# Mutating a nanobody against a thioredoxin family protein

Target, a thioredoxin family protein from Actinomycetota: MRITILTQASCHACDQAKLVLSRLAADYSFRVETIGLDTDEGRALAARNGVMFAPGVLIDGVMFSYGRLSEKRLRRHLSRSAVDTPGQPGPDRRRPSAAAHHNELHK

Starting binder, a 115-residue nanobody: QVQLQESGGGLVQAGGSLRLSCAASGSISTRYVMTWYRQAPGKQREWVATMLSNGYTVYASSVEGRFTLSRDNAKNTVYLQMNSLKPEDTAVYYCNLAQRRGDYWGQGTQVTVSS

This is the structural model for those sequences.
Amino acid sequence: MRITILTQASCHACDQAKLVLSRLAADYSFRVETIGLDTDEGRALAARNGVMFAPGVLIDGVMFSYGRLSEKRLRRHLSRSAVDTPGQPGPDRRRPSAAAHHNELHK
Amino acid sequence: QVQLQESGGGLVQAGGSLRLSCAASGSISTRYVMTWYRQAPGKQREWVATMLSNGYTVYASSVEGRFTLSRDNAKNTVYLQMNSLKPEDTAVYYCNLAQRRGDYWGQGTQVTVSS
Repeated sequence: MRITILTQASCHACDQAKLVLSRLAADYSFRVETIGLDTDEGRALAARNGVMFAPGVLIDGVMFSYGRLSEKRLRRHLSRSAVDTPGQPGPDRRRPSAAAHHNELHK
Repeated sequence: QVQLQESGGGLVQAGGSLRLSCAASGSISTRYVMTWYRQAPGKQREWVATMLSNGYTVYASSVEGRFTLSRDNAKNTVYLQMNSLKPEDTAVYYCNLAQRRGDYWGQGTQVTVSS
């Protein structure tokens, strides 16, 4: 799992989001990538994902939030993703019992 | 139990450099997070930088580009290299180690940057 944070200079909310990620990294495994909104890549990602305010937070390229990052909301998301990780014991998720899937997060 | 020992603080001229160390001992898991904070007199404690358990680093915007974290896993030690120091960096610097069984704090080391 890769978490991308779109940041800008002199951004208190960006620092708070980095701190949230720091706390969660003690409990969950993920990679962190920081991309400046002053770069072409950062601007393109913000435009594609509708990020209106720094920080933008993407999880595996999909917009999770922008502005203030909620630790509670992200912790809930990470807990669900760990349970649904491929190779976990459980029902066969390749059948349309929950609209899918195998290795894809269809929603 | 985990014990943290901070070192490397001192007095330095503006524009100078210091390297802080945070040595961890005791029951340290392979999944831990090491964070530096600082507190200047009369101010709230401020987050500085974090080394994630997988080696990725994140920095407060006020220090990004000037401060660098590194780690020596053989010594269970994290280093904060502080370059281009400014009087505004004057503070007591604390390290914190977080793991599933709790988090731990060092005693702090004073950094004083004179103009």

Numbering runs sequentially along each chain, not by an antibody scheme. The target site comprises a helical stretch from D15 to D27, a loop from Y28 to F30, and strand residues including R31 and V32.

Binder framework residues W47, S61 and E64 meet the helix around target D15, K18 and L19. The binder's CDR2 loop spans helix and strand, while V33 in its CDR1 rests on target A25 and A26.

All structures and binding outcomes here are computed, and none has been checked by experiment. Each mutant is built from and compared with the baseline, the best design so far.

## Y59N

The Y59N mutant is expected to bind about as strongly as the baseline, which stays in place. Binder position 59 in CDR2 hydrogen-bonds to target K18 through its backbone, and asparagine preserves that bond. Elsewhere, binder E64 loses its salt bridge to target K18, while binder R100 gains contact with target D92.

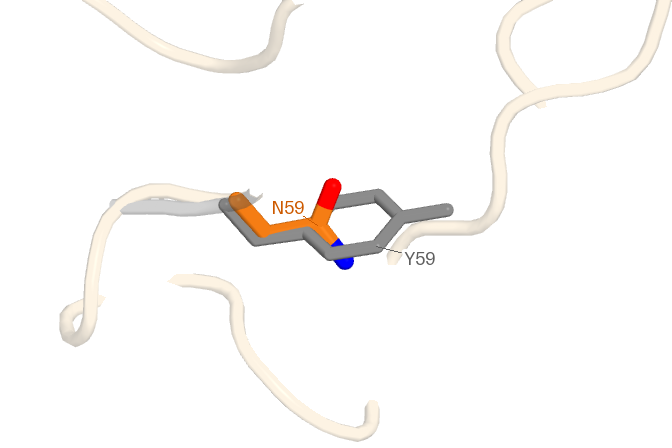
Y59N is shown with the old side chain gray and the new one orange; target residues, blue in close-ups, are too distant to appear here. Each close-up shows one of several predicted models, with close polar atoms joined by dashes; some don't hold up in repeat predictions, and the text doesn't count them.

## T30S

T30S is predicted to leave binding essentially unchanged and is not kept. The pose shifts, but neither residue at this CDR1 position touches the target consistently.

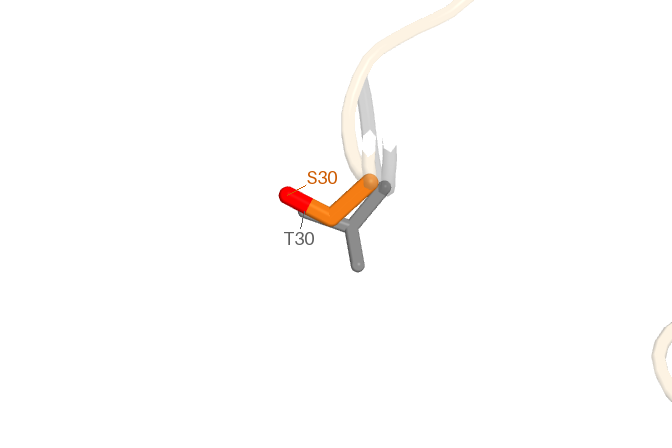
T30S is shown with no target residue near enough to draw.

## R31Y

The computed affinity of R31Y comes out behind the baseline. Binder R31 in CDR1 only grazes target A25, A26, Y28 and S29, yet with tyrosine the nanobody has no reliable placement. Such light contacts do not explain the loss.

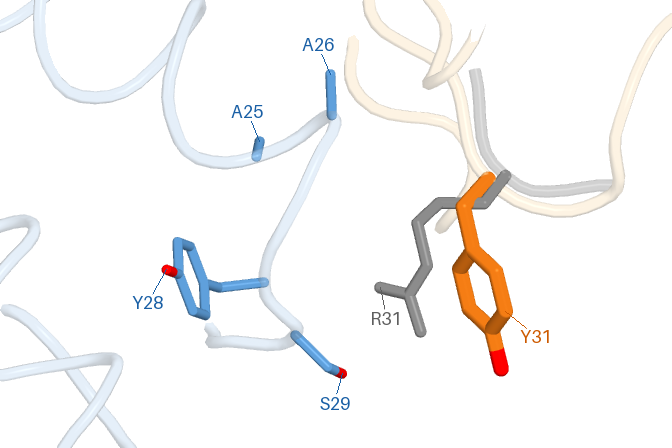
R31Y is overlaid on the baseline pose beside target A25, A26, Y28 and S29.

## R31W

The R31W substitution reduces predicted affinity. Another aromatic ring replaces the flexible, charged arginine at the edge of the site, and again the binding pose is uncertain.

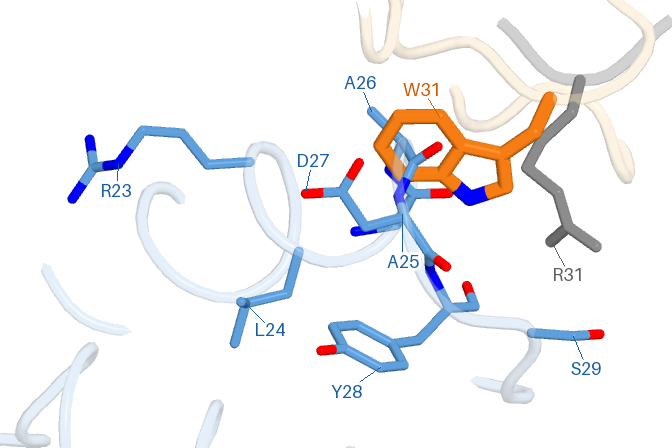
R31W is overlaid on the baseline pose beside target R23 through S29.

## L52D

The L52D mutant is predicted to bind less strongly. Binder L52 in CDR2 lies against target A25, whereas aspartate yields no dependable pose. Burying a charge against this nonpolar patch is a plausible cost.

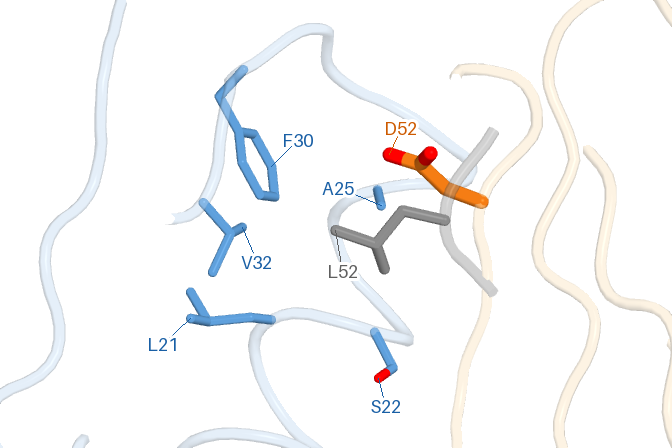
L52D is overlaid on the baseline pose near target S22, A25, F30 and V32.

## Y59P

Y59P weakens modeled binding. The baseline has a backbone hydrogen bond here to target K18, and the mutant cannot be placed with confidence. Since asparagine is tolerated, proline's constraint on the backbone is a likelier cause than loss of the aromatic ring.

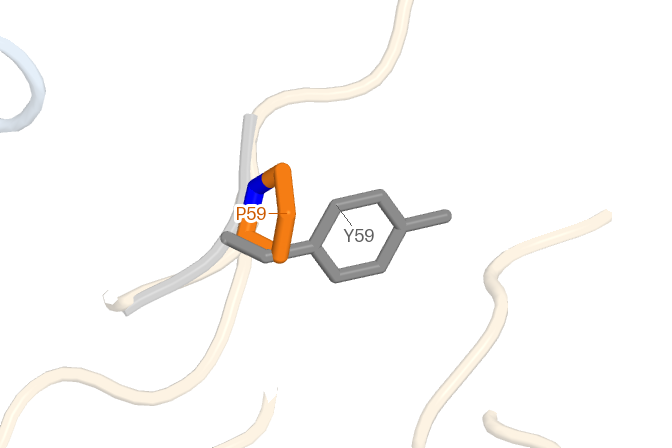
Y59P is overlaid on the baseline pose, with no target residue in drawing range.

## R31L+L52F

Set against the baseline, R31L+L52F falls behind in predicted affinity. The pair alters both the light contact around target Y28 and the packing against target A25. No trustworthy pose results, and neither mutation can be blamed individually.

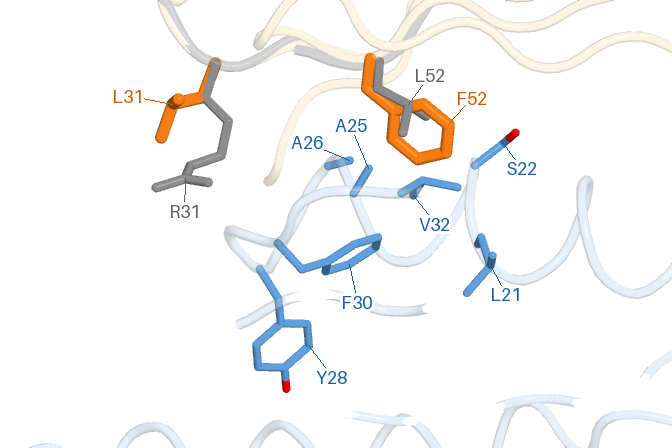
R31L+L52F is overlaid on the baseline pose near target A25, Y28, F30 and V32.

## R31A

The R31A substitution lowers expected affinity. Alanine removes most of the side chain that brushes the target loop, and the pose becomes uncertain. Bulk alone therefore seems unable to explain the losses at this position.

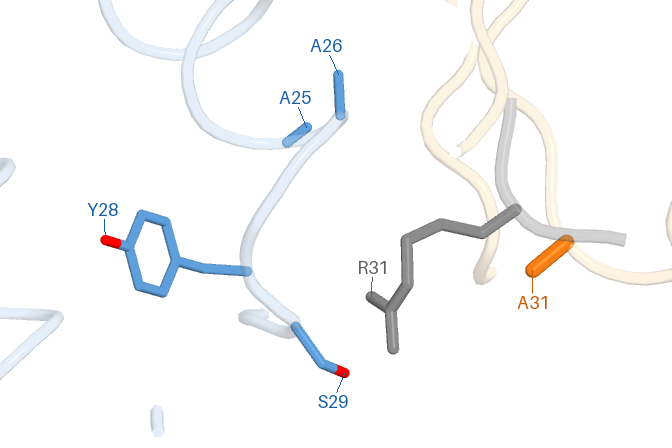
R31A is shown with target A25, A26, Y28 and S29.

## V58L

The V58L mutant is predicted to bind far more strongly and becomes the baseline. Valine at this CDR2 position touches target K18, while leucine also reaches target V32. The extra carbon appears to extend hydrophobic packing from the helix across to the strand.

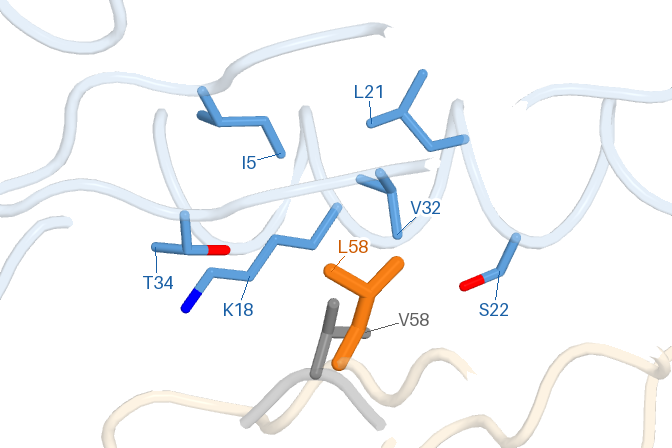
V58L is shown among target I5, K18, L21, S22, V32 and T34.

## R31Q+L58Y

R31Q+L58Y greatly weakens predicted binding. Binder R31, which now packs against target A26, D27 and Y28, gives way to a glutamine that hydrogen-bonds to the backbone of target A25 and Y28. Tyrosine retains leucine's partners and adds hydrogen bonds to target S22. The pose shifts, and binder W105 meets target L105. The new bonds evidently do not compensate, though the two mutations' effects cannot be separated here.

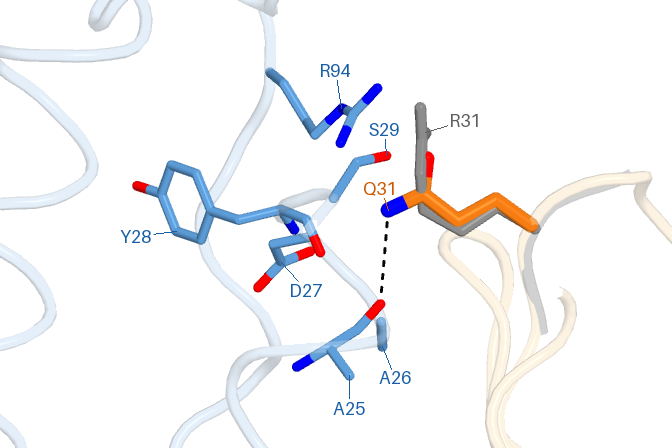
R31Q is shown with target A25 through S29 and R94.

## R100T

The modeled affinity of R100T comes out about even, so arginine stays. This CDR3 position trades a hydrogen bond to the backbone of target D27 for one to that of target A26, apparently a fair exchange.

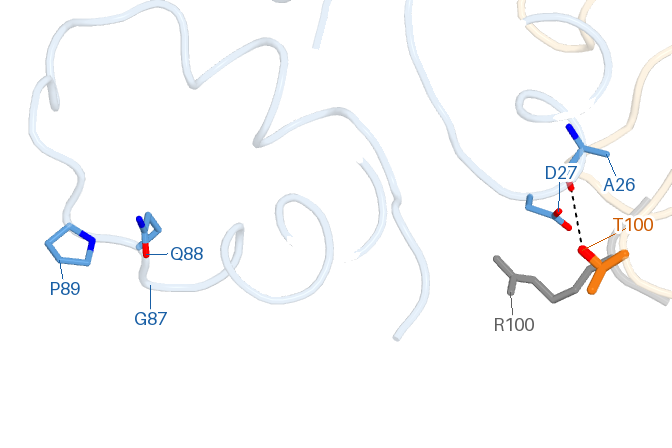
R100T is shown with target A26, D27 and G87 through P89.

## R31K

The R31K substitution is roughly neutral for predicted affinity and is not kept. In a shifted pose, a hydrogen bond to target S29 replaces packing against target A26, D27 and Y28, perhaps offsetting its loss.

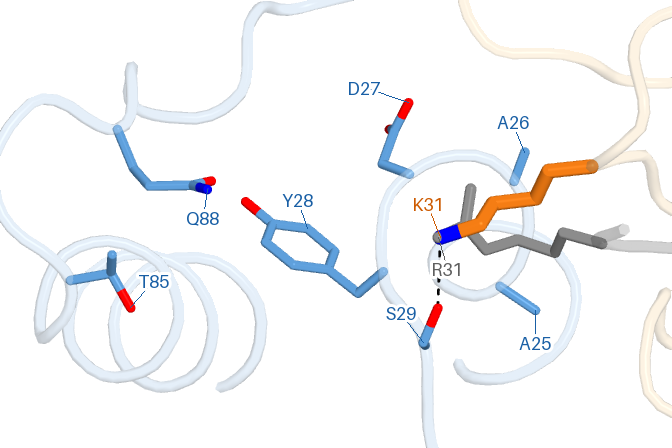
R31K is shown with target A25 through S29, T85 and Q88.

## L52F

The L52F mutant is predicted to bind more strongly, and F52 joins L58 in the baseline. Leucine contacts only target A25, while phenylalanine, with a shift in pose, covers target S22, A25, F30 and V32. Its flat ring seems to suit the largely nonpolar surface between helix and strand. The earlier loss with R31L+L52F may reflect the partner mutation or the valine then at binder position 58.

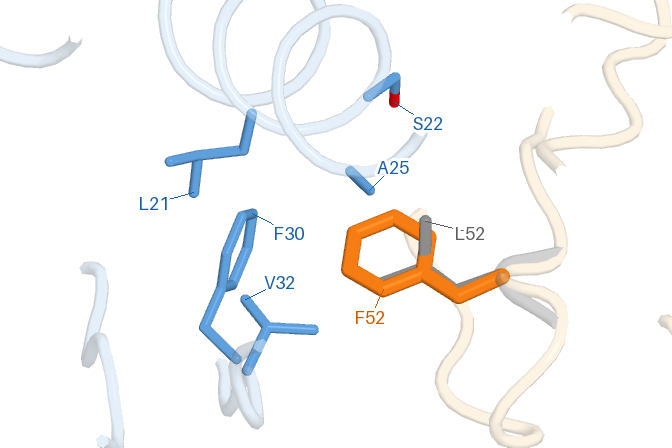
L52F is shown with target L21, S22, A25, F30 and V32.

## F52W

F52W sharply weakens computed binding. Tryptophan keeps phenylalanine's partners, reaches target L21 and hydrogen-bonds to target S22, while binder R31 picks up target S29. However, binder T50 and N54 lose their hydrogen bonds to target S22 and F30, respectively, and binder L58 loses target V32. The larger ring probably displaces its CDR2 neighbors.

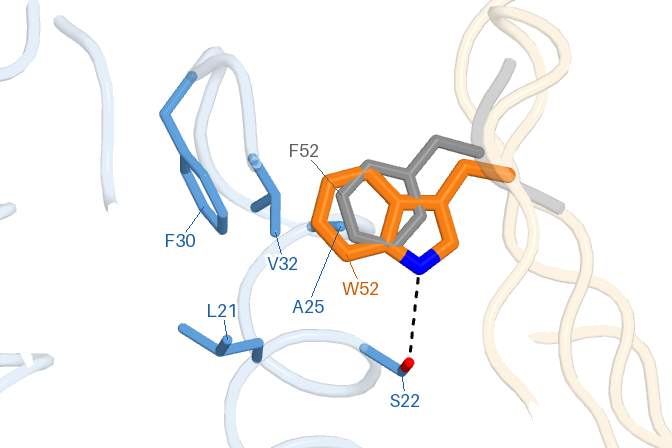
F52W is shown with target L21, S22, A25, F30 and V32.

## Y59F+N96I

The predicted affinity of Y59F+N96I trails the baseline. Binder position 59 keeps its backbone bond to target K18, and position 96 in CDR3 has no persistent target contact before or after. The contacts explain neither the loss nor which mutation causes it.

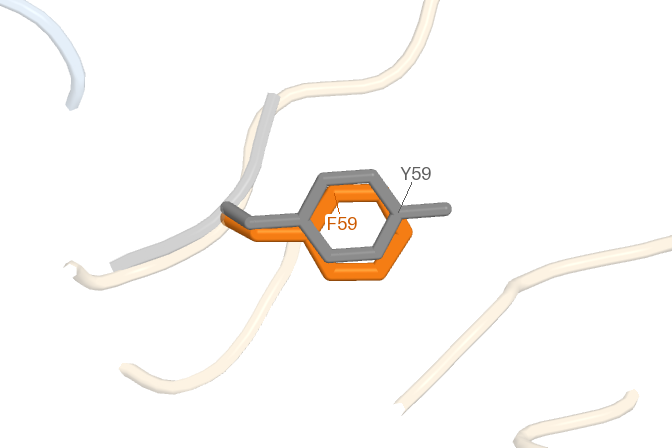
Y59F is shown with no target residue close enough to include.

## T50Q+D103Y

The T50Q+D103Y pair greatly reduces expected affinity. Binder T50 packs against and hydrogen-bonds to target S22, whereas binder D103 in CDR3 only skims target R94. The mutant has no reliable pose. Disturbing the central threonine is a plausible cause, but it is not tested alone.

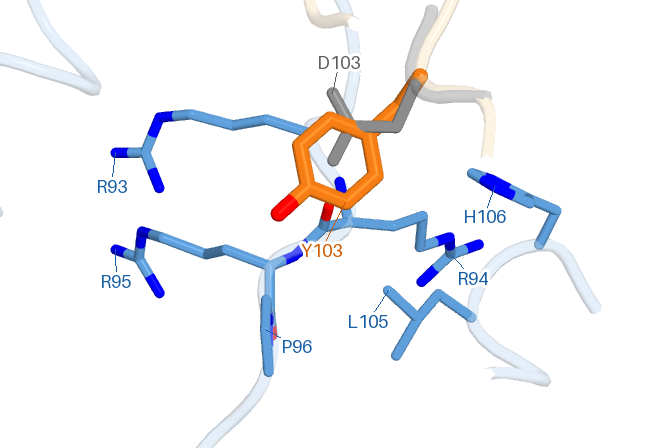
D103Y is overlaid on the baseline pose near target R93 through P96, L105 and H106.

## L58Y

The L58Y mutant is expected to bind far less strongly. Tyrosine still touches target K18 and V32 and adds target L21, but the pose moves and binder R31 loses its packing against target A26, D27 and Y28. The ring seems too large for this space, which could also account for the loss with R31Q+L58Y.

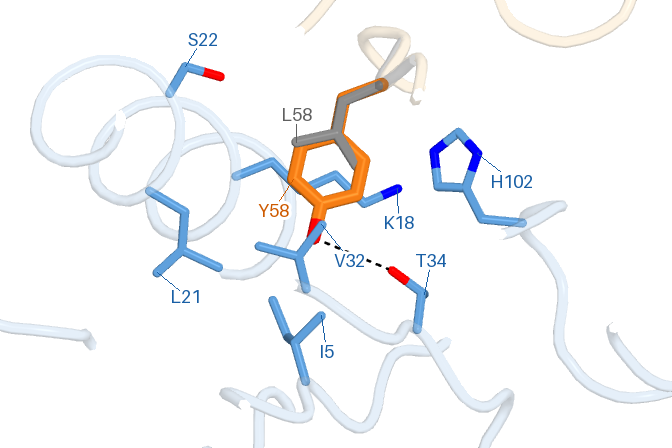
L58Y is shown with target residues including K18, L21, S22 and V32.

## N54W

N54W leaves modeled binding about the same, so asparagine stays. This CDR2 position exchanges its hydrogen bond to the target F30 backbone for packing against target R31. Binder Y37 and Y56 gain contacts with target L19 and E33, respectively, while the packing of binder R31 moves from target A26, D27 and Y28 to S29. Gains and losses appear to cancel.

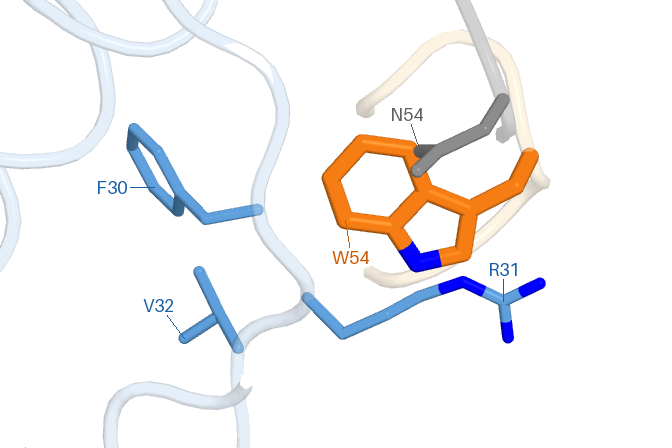
N54W is shown with target F30, R31 and V32.

## R31L+A98L

The predicted affinity of R31L+A98L comes out ahead, and both mutations are kept. Binder L31 lies against target Y28 and S29, giving up arginine's contacts with target A26 and D27, including a hydrogen bond. In CDR3, A98 hardly reaches target A26, whereas L98 packs against target R23 and A26. The pose shifts, and binder R100 gains packing and a salt bridge with target D27. Closer CDR3 engagement may explain the gain, but neither mutation is isolated.

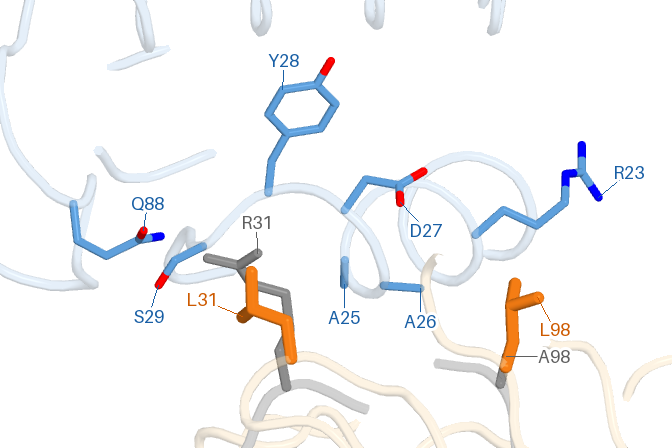
R31L+A98L is shown with target R23, A25 through S29 and Q88.

## The final design

The best design is R31L+L52F+V58L+A98L. It has a confidently modeled interface and is predicted to bind far more strongly than the start.

Final sequence: QVQLQESGGGLVQAGGSLRLSCAASGSISTLYVMTWYRQAPGKQREWVATMFSNGYTLYASSVEGRFTLSRDNAKNTVYLQMNSLKPEDTAVYYCNLLQRRGDYWGQGTQVTVSS

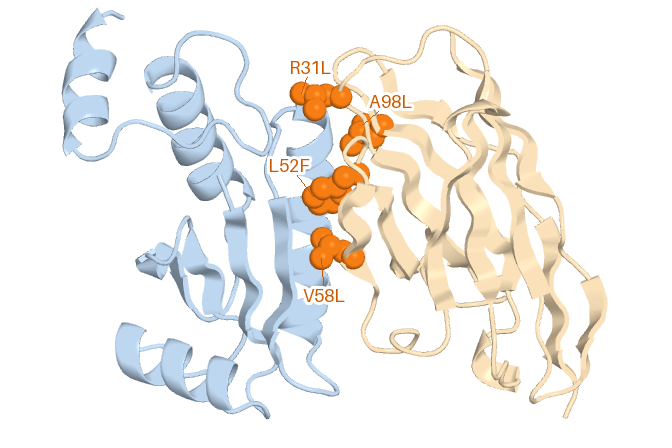
The final complex is shown with the target pale blue, the binder pale orange and the mutated side chains as orange spheres.

## What this target wants from a binder

The predictions favor hydrophobic side chains of the appropriate size between the target's helix and strand. Binder position 58 does best with leucine, spanning target K18 and V32, and position 52 with phenylalanine, covering target S22, A25, F30 and V32. At the end of the helix, binder L31 and L98 are favored as a pair, in a design that already carries F52 and L58.

The favored models also retain the surrounding contacts, though not all are tested. Binder V33 and W47 pack against the helix, and Y56 against the strand. Polar links join binder T50 to target S22, binder N54 to the target F30 backbone, binder S61 to target D15, and binder E64 and the Y59 backbone to target K18. Binder positions 54 and 100 each tolerate a quite different side chain.

The predictions argue against aspartate at binder position 52, proline at 59 and, at least in the starting design, tyrosine, tryptophan or alanine at 31. Among single mutations, they most strongly disfavor tryptophan at 52 and tyrosine at 58, larger rings that add contacts of their own while contacts elsewhere in the interface are lost.